The target is an integron protein from an unclassified Methylobacterium, possibly a single domain of it.

Target sequence: MNVPILMRGAIGEDACSETGKVIEVDPGIESFLPVQSGPGETPFREIGRLHNGDAVKVCEKIGPWIGIVYGSAPLGCRTTILVPVEQAYTGPCDHGWIMARNVNIDTK

Starting nanobody (VHH), numbered sequentially along the chain: QVQLQESGGGLVQAGGSLRLSCAASGSISKINLMGWYRQAPGKQREFVAISLGTQLFYAGSVKGRFTISRDNAKNTVYLQMNSLEPEDTAVYYCNVMDEYYEYWGQGTQVTVSA

Backbone model:
């Protein structure tokens, strides 16, 4: 089950205007933060993995979960565009859901 | 503070139908996700159905028999359960996520007799 990441920028702002870093992943061998296919554990599944310090772009919030875009692509992730109508992320980078507690938002 | 009120459970014969309701009230922001989970005695809680935006998700074991729906004006989610089987016997829990928080109901018993 896959839940798309919805994008909508405020007037004059990028669609995924908040950025942050992954934090508080336990520092064991092969320690990682699962990226979920939707905002929850069951029935959603792990579709990716992140580690402390990894950069994410925050696009959406549902309960304690945030919808993120992460990774890189040759021409960027297309998260810095104006998106006046709410729509699913269809850009080239990875996307999914992690808990908000695992992200330190770097904003003013 | 949000309160979830579940109703509609009870005892029913195999092949029968029930409709569960879960109303969210209190200081609640926009509800994004509403769903149902269930737990039978001695088993782990399992997924039943989720309504999220325009998407509906069902567990394989209930697909075609159960229908989730919601009334956003009343902050209420429903589970129409048809063709009930004894294996559907469980406590059914309402799950709600608004913009920031996750909430769970206290559960309602559904018992399906042979």
């Amino acid at each position: 089950m896959n839940v798309p990441i919805l994008m909508r920028g405020a007037i004059g702002e990028d669609a995924c205007s908040e950025t942050g870093k992954v934090i508080e992943v336990d520092p064991g061998i092969e320690s990682f933060l699962p990226v979920q296919s939707g905002p929850g554990e069951t029935p959603f599944r792990e579709i990716g993995r992140l580690h402390n310090g990894d950069a994410v772009k925050v696009c959406e919030k549902i309960g304690p979960w945030i919808g993120i875009v992460y990774g890189s692509a040759p021409l960027g992730c297309r998260t810095t565009i104006l998106v006046p109508v709410e729509q699913a992320y269809t850009g080239p980078c990875d996307h999914g859901w992690i808990m908000a507690r695992n992200v330190n938002i770097d904003t003013k | 503070q949000v309160q979830l009120q579940e109703s509609g459970g009870g005892l029913v014969q195999a092949g029968g139908s029930l409709r569960l309701s879960c109303a969210a009230s209190g200081s609640i922001s926009k509800i994004n996700l509403m769903g149902w989970y269930r737990q039978a005695p001695g088993k782990q809680r399992e997924f039943v159905a989720i309504s999220l935006g325009t998407q509906l998700f069902y567990a394989g074991s209930v697909k075609g028999r159960f229908t989730i729906s919601r009334d956003n004006a009343k902050n209420t989610v429903y589970l129409q359960m048809n063709s009930l089987e004894p294996e559907d016997t469980a406590v059914y829990y309402c799950n709600v996520m608004d913009e920031y928080y996750e909430y769970w109901g206290q559960g309602t018993q559904v018992t399906v007799s042979a």

All structures and effects on binding described here are computed predictions, not measurements.

The predicted outcome of F57S/M97L/E99R/Y101P is a large loss of binding. In the starting design, Phe57 in CDR2 lies against target Met1 and Val3, while Met97 in CDR3 rests on target Ile62, Gly63 and Trp65. The backbone of binder Glu99 hydrogen-bonds to that of target Gly63. The variant has no reliable pose, so the loss cannot be traced to particular contacts.

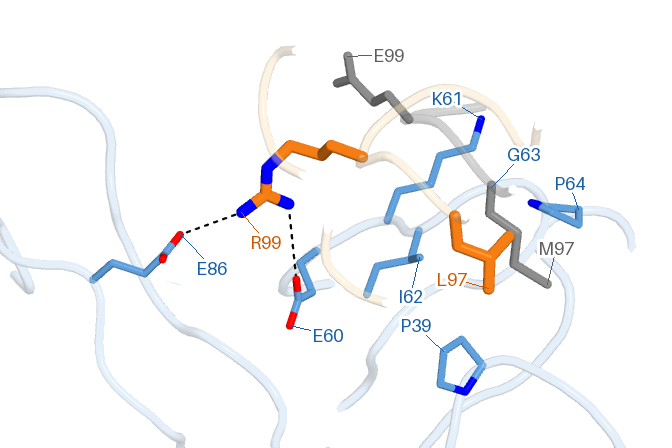
E99R and M97L near target Ile62, Gly63 and Pro64, with old side chains gray, new ones orange and target residues blue. Dashes in these pictures mark polar contacts in a single prediction; only those that persist from model to model count as bonds in the text.

The predicted effect of F57M/Y58I/D98E/Y101P on binding is strongly negative, again without a dependable pose. The edits replace the aromatic ring beside target Met1 and Val3, and also Asp98, whose backbone bonds to target Gly63. Both variants so far put proline at position 101, which might distort CDR3, but neither isolates it.

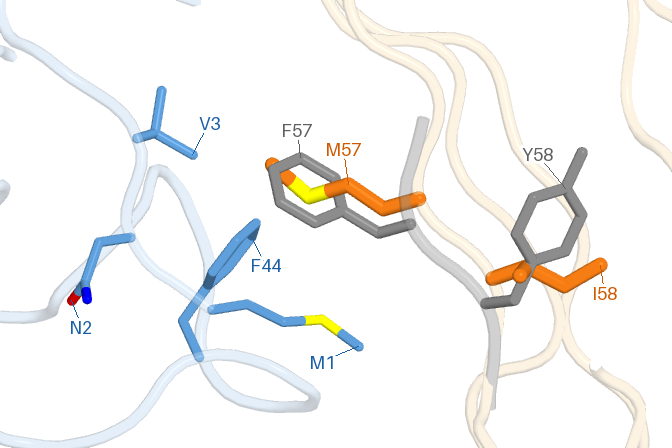
F57M and Y58I near target Met1 and Val3, with the variant laid onto the earlier pose.

Relative to the starting design, L52Y/F57R/D98N/Y100R greatly weakens the predicted association. Binder Leu52 and Phe57 originally cover target Met1, Val3 and Pro39. A bulky tyrosine and a charged arginine may suit this nonpolar patch poorly, although the model cannot place the variant with confidence.

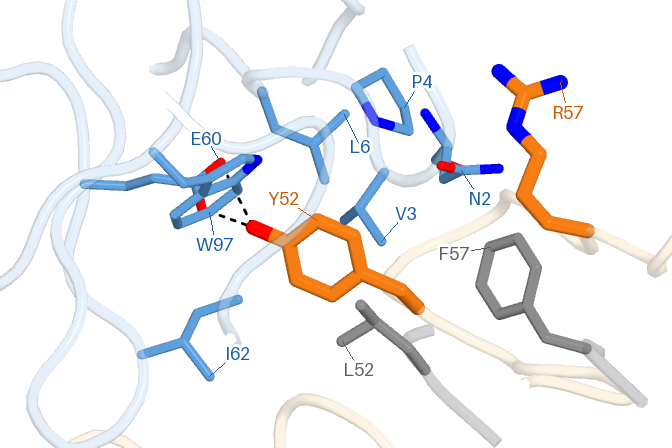
L52Y and F57R near target Val3, Pro4 and Leu6.

The outcome of N32Q/L52Q/Y58F/Y100Q is a loss of predicted binding. In CDR1, Gln32 keeps the contact with target Ile62 and adds a hydrogen bond to the backbone of target Lys61. However, Gln52 trades target Pro39 for Ile62, and binder Glu99 loses its backbone bond. These changes may outweigh the new hydrogen bond.

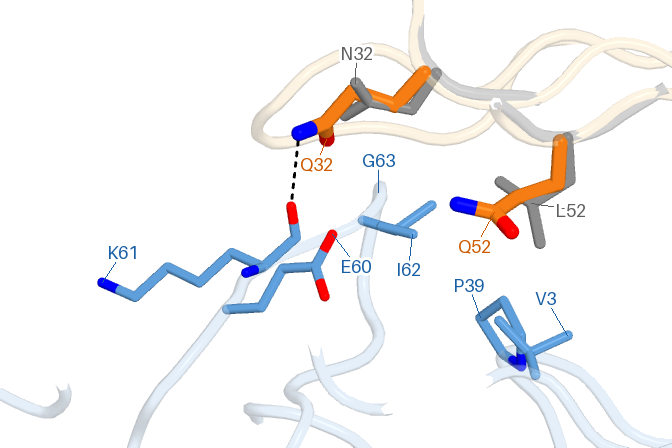
L52Q and N32Q near target Val3, Pro39, Lys61 and Ile62.

The effect of N32K/L33E/L52I/F57V on modelled binding is negative. Binder Lys32 forms a salt bridge with target Glu60, and Ile52 extends its contacts to target Ile62. The smaller Val57 no longer reaches target Val3, and framework Phe47 loses target Met1. Thinner coverage of the target's N-terminus may contribute, as may the charge that Glu33 brings near target Ile62.

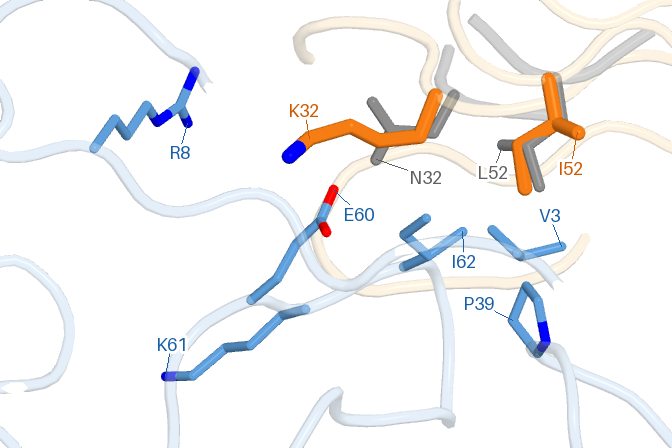
L52I and N32K near target Val3, Pro39, Glu60 and Ile62.

Relative to the starting design, N32P/D98N/Y100A/Y101I sharply weakens the predicted association. Binder Asn32 originally touches target Ile62, while the CDR3 tyrosines only graze target Gly63 and Pro64. The edits could disturb the shape of either loop, but no trustworthy pose is available to show this.

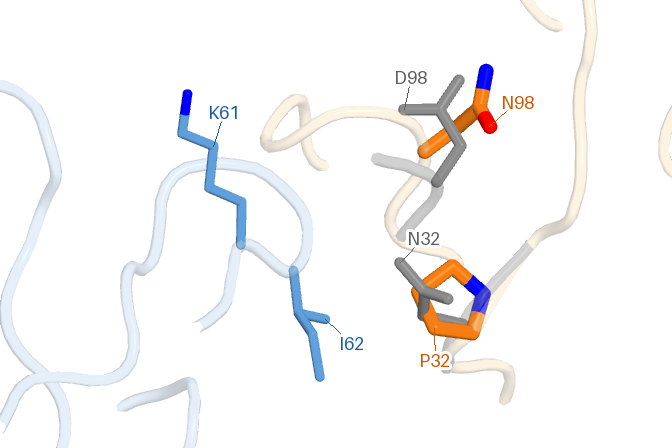
N32P and D98N near target Lys61 and Ile62, with the variant laid onto the earlier pose.

The outcome of K30R/G53R/Y100Q is a predicted gain in binding. Binder Gly53 had no stable contact, whereas Arg53 lies along target Leu6, hydrogen-bonds to the backbone of target Pro4 and forms a salt bridge with target Glu60. Its long, positively charged side chain suits this mixed surface and probably drives the gain, though it is not tested alone. Binder Arg30 approaches the like-charged target Arg8, Gln100 remains peripheral, and Glu99 loses its backbone bond. All three edits are carried forward as the best design so far.

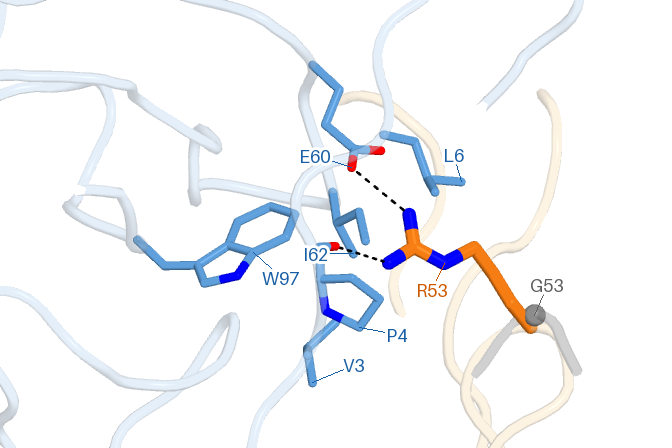
G53R near target Pro4, Leu6 and Glu60.

The predicted effect of R30Y/L33M/D98N/E99I on binding is negative. Tyr30 removes the positive charge near target Arg8, Asn98 keeps its backbone bond to target Gly63, and Ile99 restores the neighboring one. Met33 loses only a faint contact with target Pro39, so the contacts do not explain the decline.

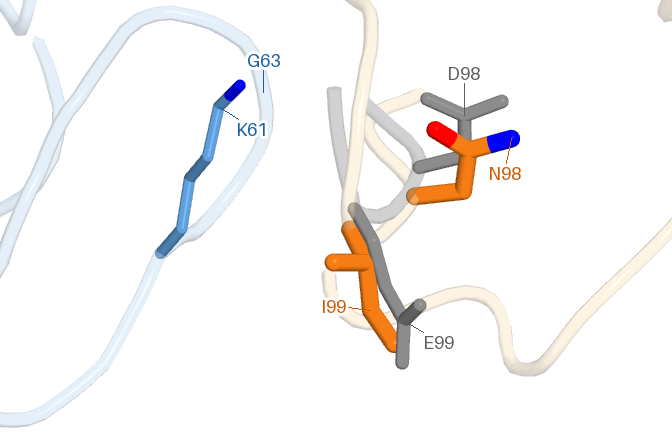
E99I and D98N near target Lys61 and Gly63.

Relative to the best design so far, N32I/L52I/F57Q/E102G strengthens the predicted association. Ile32 offers target Ile62 a nonpolar partner, and Ile52 adds target Met1 to its contacts with Val3 and Pro39. Gln57 keeps target Met1 and exchanges Val3 and Phe44 for Pro43, while Gly102 largely releases target Pro64. Binder Ile50 gains target Met1 and Phe44, and Glu99 recovers its backbone bond. The gain plausibly reflects a better overall fit, and all four edits are kept.

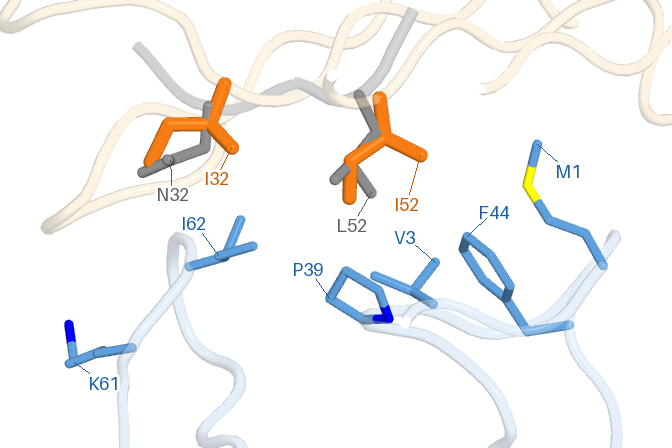
L52I and N32I near target Met1, Val3, Pro39 and Ile62.

The outcome of I32N/I52L/Q57F, which reverses three of those edits, is a large predicted loss of binding. Binder residues 50 and 52 lose target Met1, Glu99 loses its bond to target Gly63, and Gln100 loses a backbone hydrogen bond to target Lys61. Because Gly102 remains, the preceding gain appears to depend on one or more of Ile32, Ile52 and Gln57.

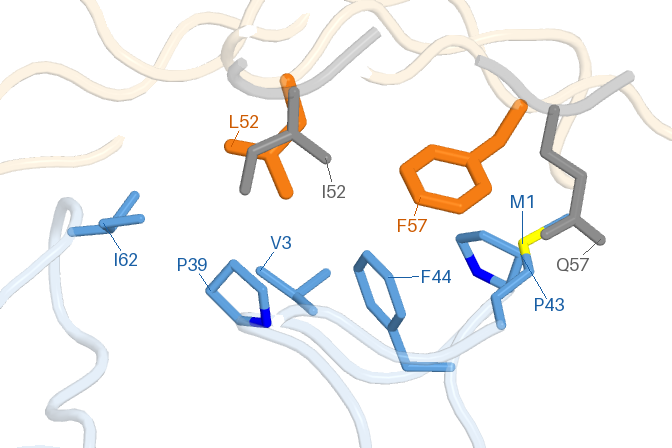
I52L and Q57F near target Met1, Val3, Pro43 and Phe44.

The effect of I52L/L56V/D98S/Y101L on predicted binding is negative. Leu52 again lacks the contact with target Met1, and binder Gln100 again loses target Lys61. Ser98 preserves the backbone bond to target Gly63, and the other edits are peripheral. The result is consistent with isoleucine's branching fitting position 52 better than leucine's.

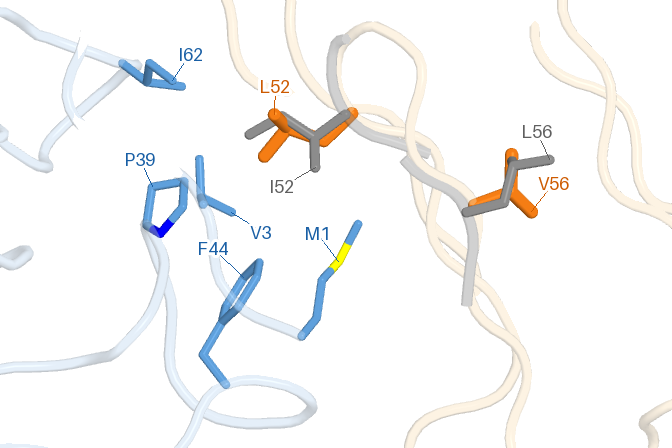
I52L and L56V near target Met1, Val3 and Pro39.

Relative to the best design so far, L33D/L56F/E99D/G102L greatly weakens the modelled association. Leu102 makes contact with target Pro64, but Asp99 loses the backbone bond to target Gly63. Binder Met97 shifts from target Trp65 to Pro39, and Gln100 loses target Lys61, suggesting that CDR3 sits less well. Asp33 also places a charge near the nonpolar target Pro39.

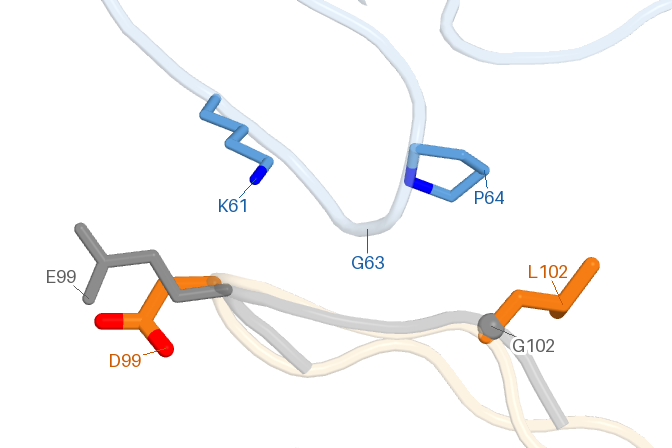
E99D and G102L near target Lys61, Gly63 and Pro64.

The predicted outcome of L33R/I52L/L56Y/E99D is a large loss of binding, with no credible pose. Binder Leu33 lightly touched target Pro39 and Phe44, a surface that probably disfavors charge. Leu52 and Asp99 also recur from weaker variants, so the cause remains uncertain.

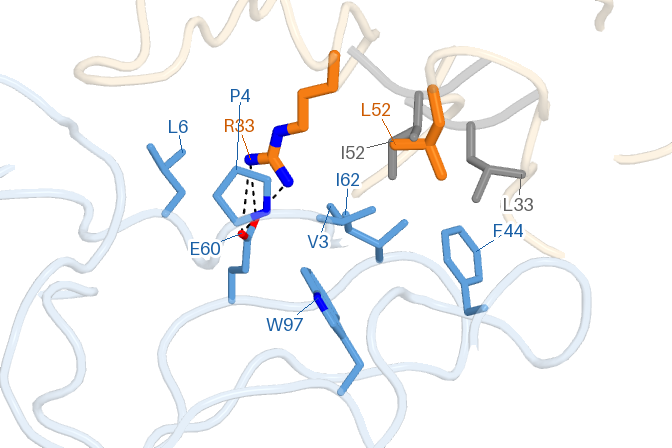
I52L and L33R near target Val3, Phe44 and Ile62.

The effect of R53W/L56F/D98G/G102R on computed binding is strongly negative, and the nanobody adopts a different pose. Trp53 lies against target Met1 and Pro43, while Arg102 takes over the former contacts of Arg53 with target Pro4, Leu6 and Glu60. Gly98 has no stable contact. The site appears to attract arginine, but filling it from CDR3 does not make up for the rearrangement.

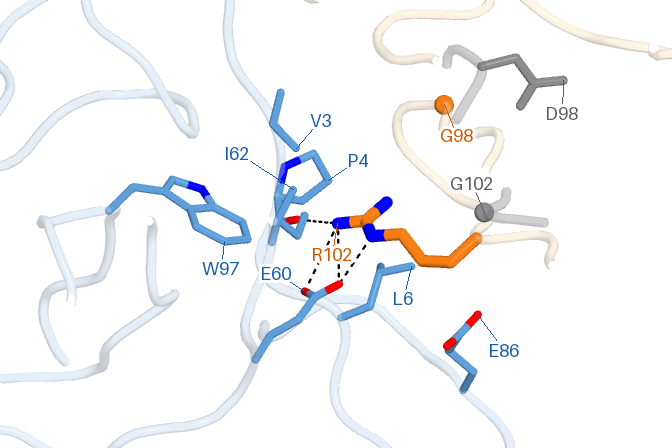
G102R and D98G near target Pro4, Leu6 and Glu60, with the old binder laid onto the new pose.

Relative to the best design so far, T54G/L56T/E99R/G102A strengthens the predicted association. Ala102 rests its methyl group on target Pro64, which glycine only brushed. Arg99 keeps the backbone bond to target Gly63 despite approaching target Arg8, while Gly54 and Thr56 make little or no contact. Binder Arg53 loses its bond to target Pro4 but keeps its salt bridge. The added proline contact may help, although no edit is isolated. All four are carried forward.

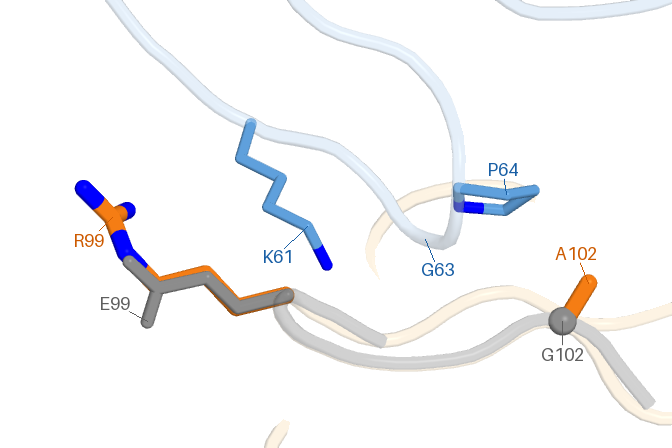
E99R and G102A near target Lys61, Gly63 and Pro64.

The outcome of I52A/R53L/R99S is a large loss of predicted binding. Ala52 loses target Pro39 and scarcely reaches Val3, while Leu53 keeps target Leu6 but cannot pair with Glu60. Ser99 loses the backbone bond to target Gly63, and binder Met97 and Gln100 lose target Gly63 and Lys61, respectively. Weaker anchoring of both loops probably explains the result.

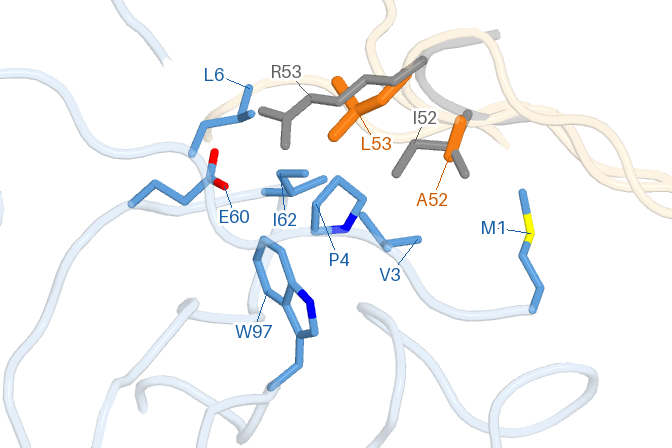
R53L and I52A near target Val3, Leu6 and Glu60.

The best design overall carries K30R/N32I/L52I/G53R/T54G/L56T/F57Q/E99R/Y100Q/E102A. It is predicted to bind far better than the starting design, with a confidently modelled interface.

Final sequence: QVQLQESGGGLVQAGGSLRLSCAASGSISRIILMGWYRQAPGKQREFVAISIRGQTQYAGSVKGRFTISRDNAKNTVYLQMNSLEPEDTAVYYCNVMDRQYAYWGQGTQVTVSA

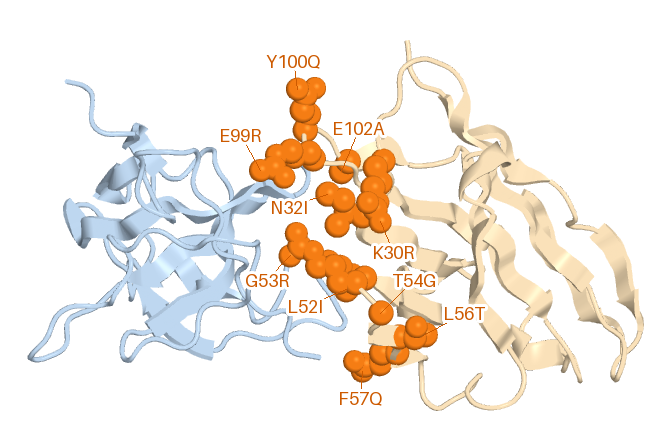
The final complex, with the target pale blue, the binder pale orange and side chains that differ from the start as orange spheres.

Although all edits were made in combination, the predictions favor a consistent arrangement. The target's Met1, Val3, Pro39, Pro43 and Phe44 are best covered by nonpolar binder residues, namely Leu33, Phe47, Ile50 and Ile52. Around them, binder Tyr37, Gln55 and Gln57 hydrogen-bond to the target backbone at Thr42, Asn2 and Met1, respectively. Position 53 favors arginine, long enough to lie along target Leu6 and pair with Glu60.

On the target segment from Lys61 to Trp65, the predictions favor binder Ile32 and Met97 against Ile62, and a small alanine at position 102 against Pro64. They also favor a CDR3 shape that preserves backbone hydrogen bonds from binder positions 98 and 99 to target Gly63, and from position 100 to target Lys61. Changes to avoid, because they appear only in variants with weaker predicted binding, include a charge at position 33, a small, polar or aromatic residue at 52, loss of Arg53, aspartate at 99 and proline at 32 or 101.